# Designing a minibinder against endoribonuclease YbeY

The target, YbeY from Gammaproteobacteria: MLQVDINQQASLPDAIDESQLCAWIKSAYLEQQSPVAAEVSVAIVEPHTIQALNAEFREQEKPTNVLAFPAGDTAQGETRHLGDIVLCAAIIEREAMDQRKHSAFHWAHMAVHGMLHLQGYDHIEAGQAARMENLEIKLLAGLGIANPYSHELAN

The starting binder, a helical protein of 90 residues: DRERRNAVRFAIMQIRLIFRHYGEKYDGPGISIDEAIAALPAADPEIGELFDEFESVLRRLERGGDSFDDLLAELNELLSAMRERAARLA

Predicted complex (target, then binder):
Amino acid sequence: MLQVDINQQASLPDAIDESQLCAWIKSAYLEQQSPVAAEVSVAIVEPHTIQALNAEFREQEKPTNVLAFPAGDTAQGETRHLGDIVLCAAIIEREAMDQRKHSAFHWAHMAVHGMLHLQGYDHIEAGQAARMENLEIKLLAGLGIANPYSHELAN
Amino acid sequence: DRERRNAVRFAIMQIRLIFRHYGEKYDGPGISIDEAIAALPAADPEIGELFDEFESVLRRLERGGDSFDDLLAELNELLSAMRERAARLA
């Protein structure tokens, strides 16, 4: 069972509430049948904050809209902390507008993306990227959300 | 209140990331946060003392009873001290 802690240092957009974000995060947790309790921390921040975190800790993956900080393979007492996801509301909203995506669909994609990083997926090499993108597409389809990568063909 | 709790949780997140960063500096990238934290007292006793203070704040938060304003003030002092130490090591 996954516990999701959402921390709004910046406001979520009107189209999205914490309940929706929590549900998207939980849908991307691949060990839902595990008897071990797990938790994840999600922070919603402003652009200057995510830029400072990126600069200080030098995350390898980009986009700058999302940072994921896996905690590693740790069990702390009764609950396993998966790590932290940091989402920049202003950048995610601007991307949705620029790409003509529904705000909620883009947010769901970012939530799934961050959760897969916490669980050991990455996109540094082309083969790894394809595996991660295919899993994102599958998980989002289960949420009723169209393939987020199909719209990028227009550019 | 909720805003104060959220500020405390965000400060805790930043402190954990700083401890991991220090551990990676001494043992190399790719170690877990727990491994990084375990290495700190031997590698840098001053940072180890700051970790002990951090653990004390975490235990007080779990126990309850402390005001979030007091916890936040302590966490912000820890953040400042850790960042000052990091700057001196750079």

The binder lays its first helix across the target's strands around N7, A43 and D84, reaching the helix that bears E56 and F57. Its second helix meets the target loop around A71.

All structures and effects here are computed by prediction, and none has been measured. Each trial mutates the binder and is compared with the baseline, the best design so far.

## The first helix and the target's strands

Trial 1. Binder N6 touches target N7, and binder M13 packs on target D84 and V86. What does N6Y/M13L do?

Prediction: The modelled interaction gets weaker. Y6 adds hydrogen bonds to target Q9 and E18, but L13 loses target V86. Branched leucine may lack methionine's reach, though either mutation could be responsible.

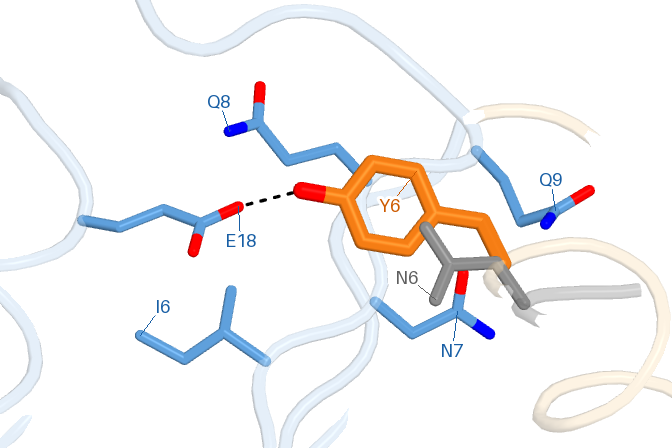
N6Y near target N7, Q8, Q9 and E18, with the old side chain gray, the new one orange and the target blue. Throughout, dashed lines are the polar contacts of just the one model drawn; only those that persist from model to model count as bonds in the text.

Trial 2. What if the same residues, on target N7 and on D84 and V86, become charged through N6E/M13K?

Prediction: A large loss, with no reliable placement of the binder. Lysine might seem a partner for target D84, but its charge may sit poorly beside V86.

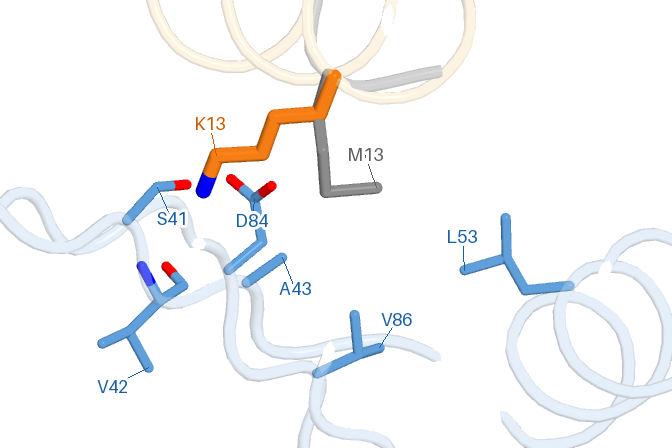
M13K laid onto the baseline pose, near target A43, D84 and V86.

Trial 3. Binder F10 rests on target Q9, A43, V45 and T49, and binder I33 on target A71. How does F10H/I33V fare?

Prediction: It underperforms badly in silico, and the binding pose is uncertain. Histidine keeps a ring, but a smaller, more polar one that probably suits this largely nonpolar patch less well.

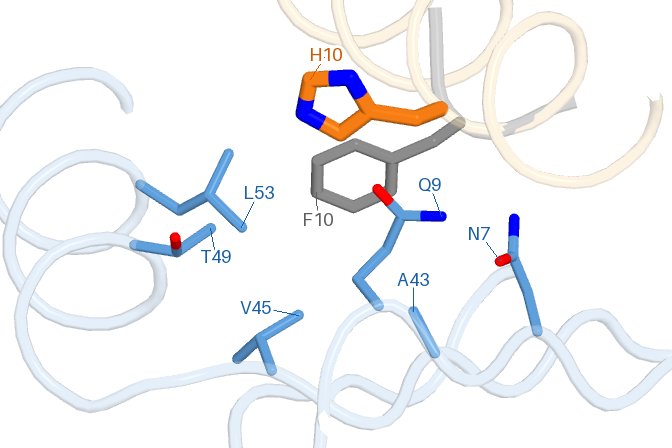
F10H laid onto the baseline pose, near target Q9, A43, V45 and T49.

Trial 4. Binder R2 forms a salt bridge with target E18, while F10 and M13 cover the target's strands. What follows from R2K/F10L/M13R?

Prediction: The mutations are expected to reduce affinity sharply, and no dependable pose emerges. Losing the ring and charging position 13 could both disrupt packing.

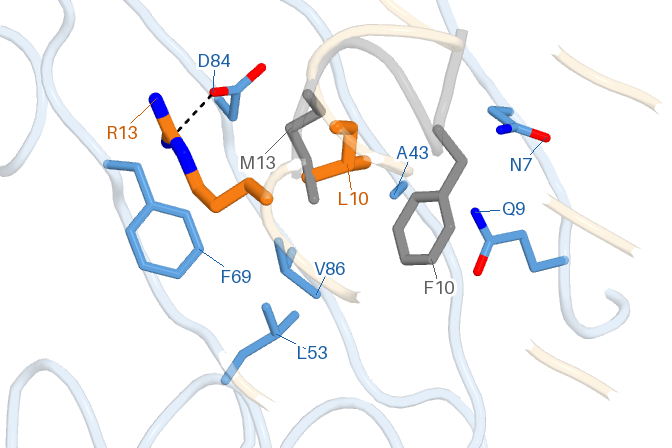
F10L and M13R near target A43, D84 and V86.

Trial 5. Besides F10 on its patch, binder D34 contacts target T74 and Q76, and binder R83 pairs with target E56. What about F10Y/D34S/R83M?

Prediction: A loss. Y10 keeps only target Q9, and neither S34 nor M83 finds a lasting partner. The added hydroxyl may fit poorly, but the lost polar contacts could also matter.

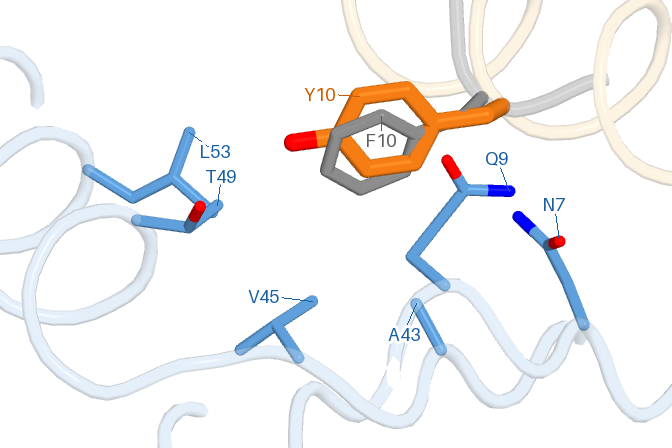
F10Y near target Q9, A43, V45 and T49.

Trial 6. Binder R9 forms a salt bridge with target D5. What happens when it changes along with M13 (on target D84 and V86) and D34 (on target T74 and Q76), in R9N/M13Q/D34A?

Prediction: The set is predicted to destabilize the complex severely, leaving the pose unresolved. Glutamine is about as long as methionine, so its polarity is one possible cause.

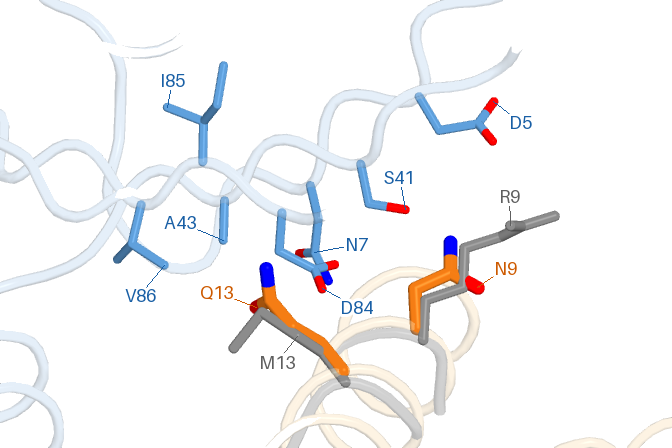
M13Q and R9N near target D5, N7, D84 and V86.

Trial 7. Binder R20 hydrogen-bonds to the backbone of target P70, with M13 and D34 placed as before. Where does M13L/R20F/D34N lead?

Prediction: It underperforms in silico. L13 again misses target V86, F20 has no consistent contact, and N34 only grazes target A71 and T74. The recurring loss casts suspicion on leucine without isolating it.

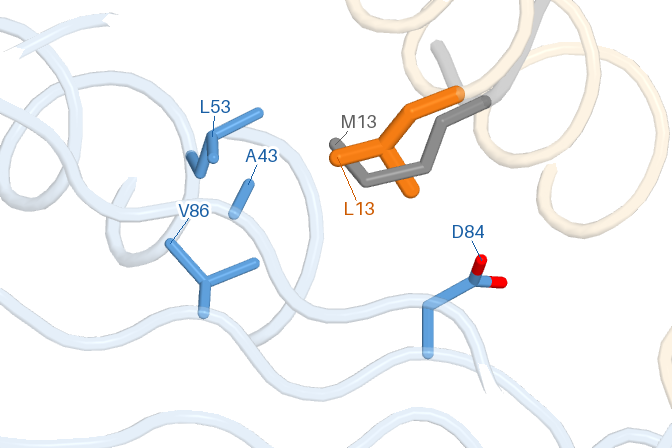
M13L near target A43, D84 and V86.

Trial 8. Binder L17 packs on target F57 and F69, R2 pairs with target E18, and F10 covers its patch. What is the effect of R2L/F10Y/L17I?

Prediction: The modelled interaction weakens. I17 keeps both aromatic partners, whereas L2 loses the salt bridge and Y10 misses target V45 and T49. Those lost contacts are the likelier causes.

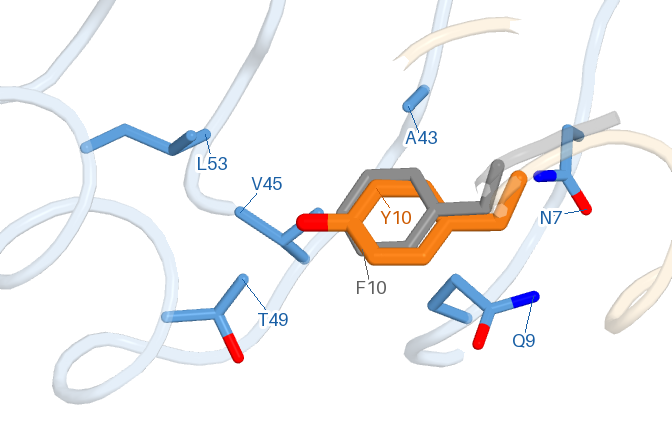
F10Y near target Q9, A43, V45 and T49.

## The strand edge, the loop and the aromatic patch

Trial 9. Binder N6 touches target N7, I33 touches target A71, and D34 touches target T74 and Q76. What does N6D/I33L/D34E bring?

Prediction: A gain, and this becomes the baseline. D6 hydrogen-bonds with target Q8 and Q9, L33 makes a backbone hydrogen bond with target D73, and E34 brushes D73. Binder R2 also reaches the backbone of target I6. Better pairing along the strand edge may help, but the credit cannot be divided.

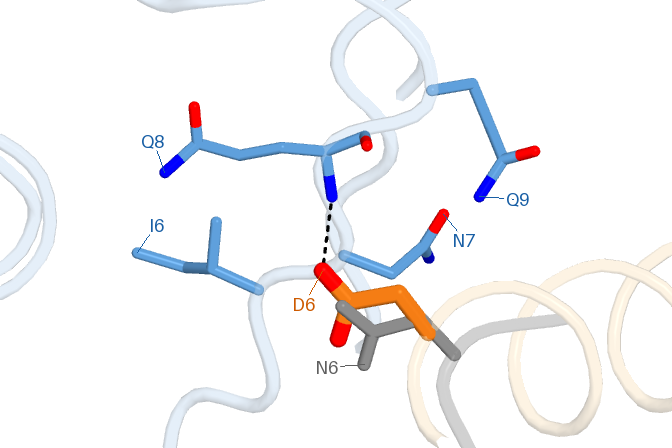
N6D beside target I6, N7, Q8 and Q9.

Trial 10. Binder L17 lies on target F57 and F69, I18 began on target F57, and R20 bonds to target P70. How does L17I/I18R/R20F compare?

Prediction: It is expected to reduce affinity greatly. R18 gains a salt bridge with target E56 and F20 meets target A71 and T74, but the binder shifts and its R83 loses E56. The new bridge may come at the expense of the overall fit.

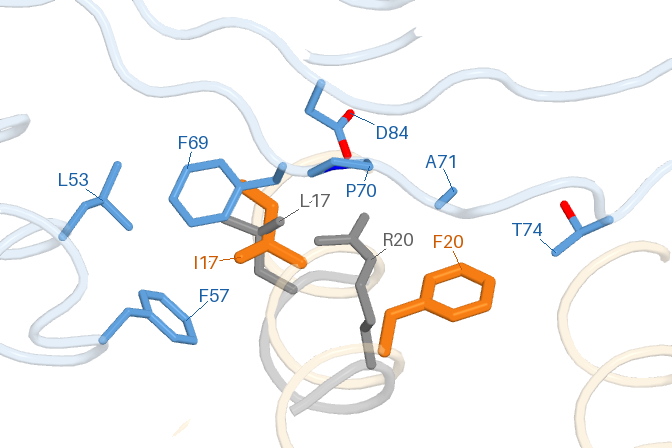
L17I and R20F near target F57, F69, A71 and T74.

Trial 11. Binder L17 touches target F57 and F69, while I31, in a binder loop, has no regular partner. What comes of L17I/I31R?

Prediction: Essentially no change, so the baseline stays. I17 keeps the same partners and R31 only skims target A71 and G72. Either hydrophobic isomer seems acceptable at 17.

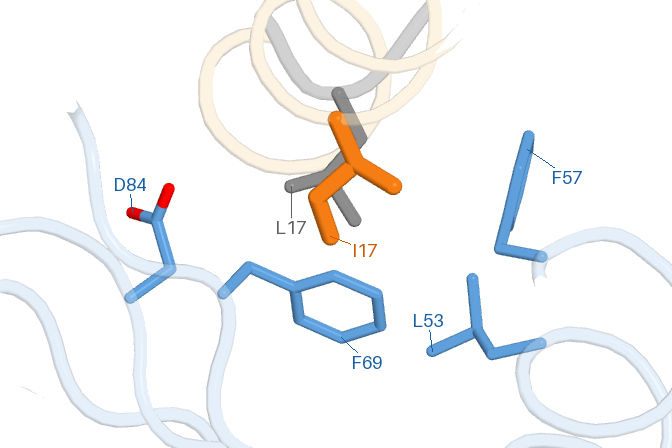
L17I near target F57 and F69.

Trial 12. Binder M13 now packs on target S41, A43 and D84, R20 bonds to target P70, and I31 is free. What about M13S/R20Q/I31V?

Prediction: A steep loss, without a trustworthy pose. Serine is probably too small and polar to fill methionine's place, although the other mutations may contribute.

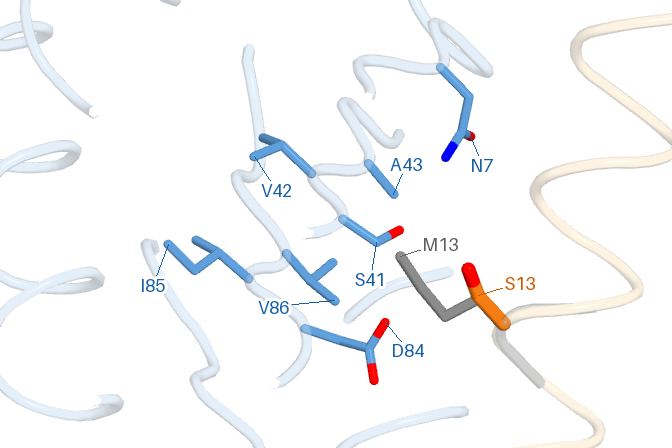
M13S laid onto the baseline pose, near target S41, A43 and D84.

Trial 13. Binder R2 contacts target I6 and E18, D6 follows target N7 to Q9, and F10 covers the patch around target A43. What does R2F/D6F/F10A do?

Prediction: The modelled interaction gets far weaker, and the binder has no clear placement. The new rings cannot replace polar side-chain bonds, and alanine presumably leaves the patch uncovered.

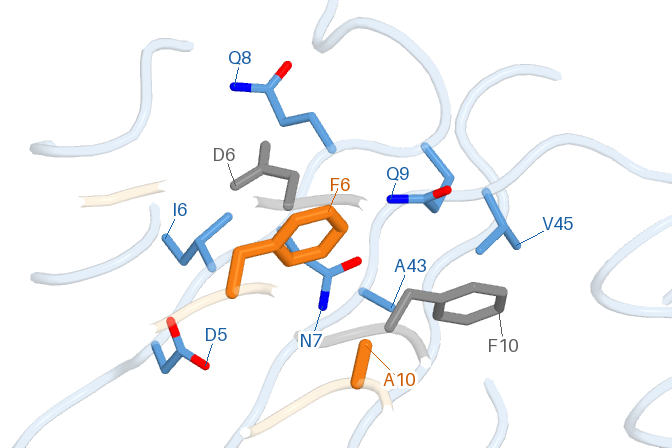
D6F and F10A laid onto the baseline pose, near target N7, Q8, Q9 and A43.

Trial 14. With binder R2 on target I6 and E18, and I31 free, how does R2E/I31K fare?

Prediction: It is predicted to destabilize the complex. Neither new residue holds a contact. Charge reversal is the likely cause, since glutamate cannot pair with target E18.

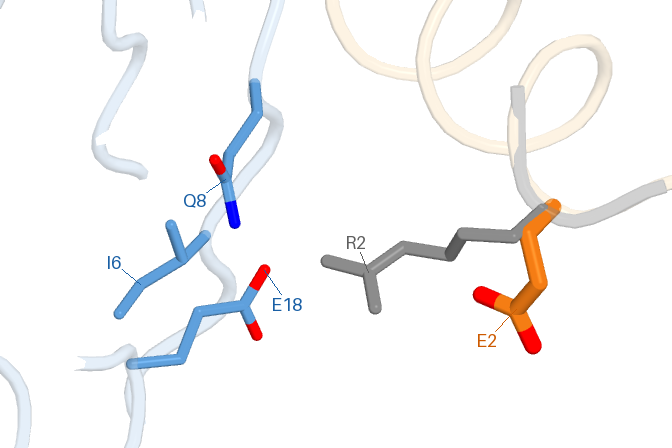
R2E near target I6, Q8 and E18.

Trial 15. Again binder L17 lies on target F57 and F69, R20 bonds to target P70, and I31 is free. What follows from L17I/R20F/I31R?

Prediction: It outperforms in silico and becomes the baseline. F20 packs on target F69 and P70, I17 on target L53 and F69, and R31 stays unengaged. Only R20F separates this design from trial 11, so it earns the credit here, probably through aromatic packing. In trials 7 and 10, with other companions, F20 missed F69.

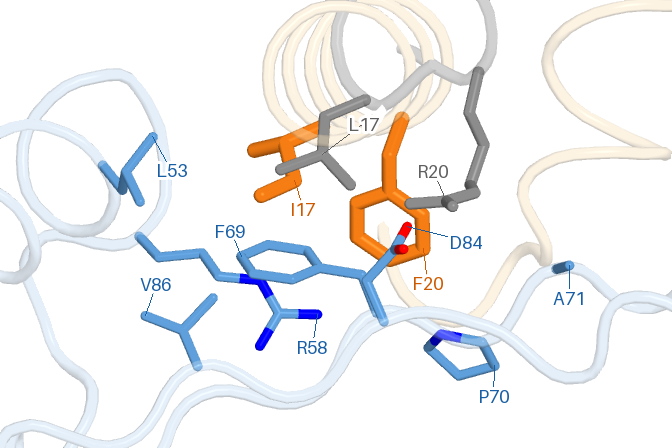
R20F and L17I near target L53, F69 and P70.

## The margins of the interface

Trial 16. Binder I18 just brushes target E56, and binder E53 and A90 have no steady partners. What is the effect of I18R/E53Q/A90Q?

Prediction: A large loss. R18 pairs with target E56 and touches F57, while both glutamines stay unengaged. The binder shifts, and its I17 and F20 lose target L53 and F69 respectively. As in trial 10, arginine at 18 may pull the helix out of place.

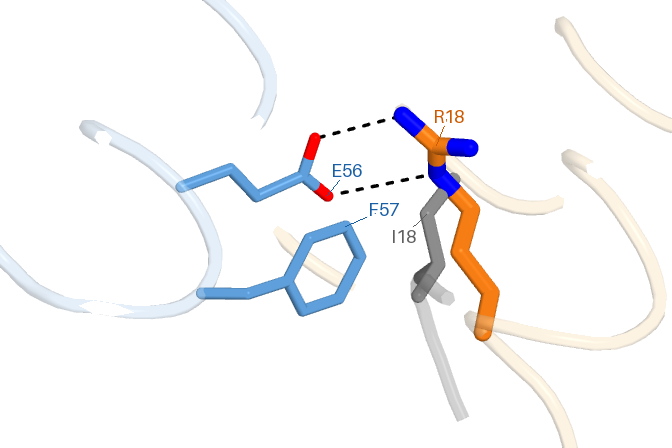
I18R near target E56 and F57.

Trial 17. Binder R2 pairs with target E18, and F10 covers its patch. Binder E34 bonds to the backbone of target A71 and sits near the like-charged D73. What does R2K/F10T/E34Q give?

Prediction: It is expected to reduce affinity substantially. Q34 removes the charge conflict and hydrogen-bonds to target D73, but K2 loses its partner and T10 trades the patch for a hydrogen bond to target N7. Those losses probably outweigh any relief at the loop.

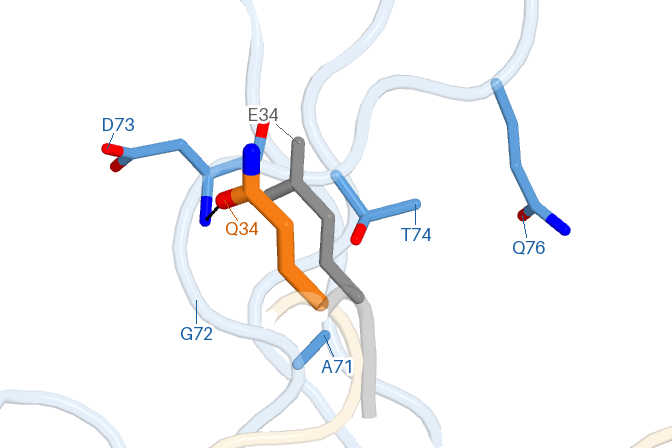
E34Q near target A71, G72 and D73.

Trial 18. Binder V8 has no lasting target contact, and R9 forms a salt bridge with target D5. How does V8R/R9S compare?

Prediction: The pair is expected to enhance affinity and is carried forward. S9 hydrogen-bonds to target D5 and packs on N7, while R8 finds no steady partner. As the pose shifts, binder D6 regains target Q8 and Q9, I17 returns to target F57, and F20 leaves target F69. A shorter residue at 9 may let the helix settle better, though neither mutation is tested alone.

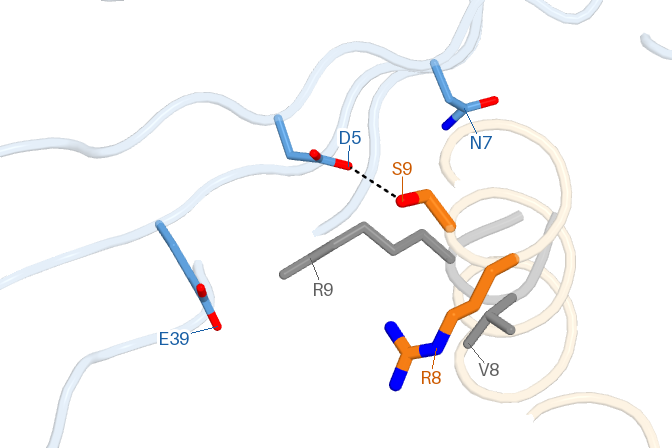
R9S and V8R near target D5, N7 and E39.

## What the target wants

The best design carries N6D/V8R/R9S/L17I/R20F/I31R/I33L/D34E, a large predicted gain over the start, with a confidently modelled interface.

Its sequence: DRERRDARSFAIMQIRIIFFHYGEKYDGPGRSLEEAIAALPAADPEIGELFDEFESVLRRLERGGDSFDDLLAELNELLSAMRERAARLA

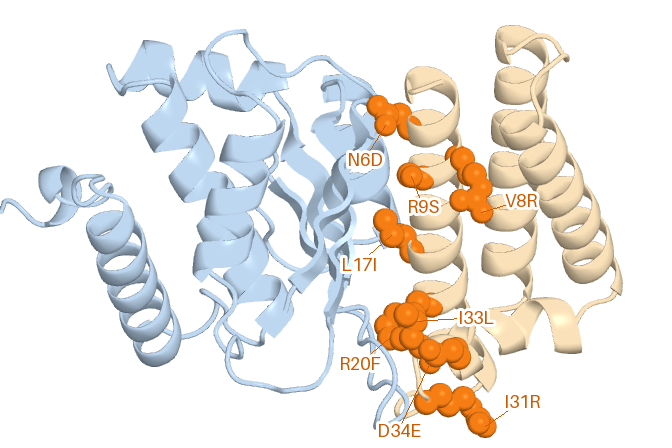
The final complex, with the target pale blue, the binder pale orange and side chains that differ from the start as orange spheres.

The predictions favor a hydrophobic center on the binder's first helix: phenylalanine at 10 for target A43, V45 and T49, and methionine at 13 for target S41 to A43 and D84. Every design replacing either does worse, though always alongside other mutations. Further along, they favor leucine or isoleucine at 17 and isoleucine at 18 against target F57. Phenylalanine at 20 helps in the right setting and ends up on target A71 and G72.

Around this center, the favored design is polar. Binder R2 pairs with target E18, and the short D6 and S9 hydrogen-bond along the target's strand edge. Binder R16, K25 and R83 meet target D84, E59 and E56 respectively, while binder L33 holds the loop at target A71 and D73.

The predictions argue against polar or smaller replacements at 10 and 13, against giving up arginine at 2, and against arginine at 18, where a new salt bridge comes with a displaced binder.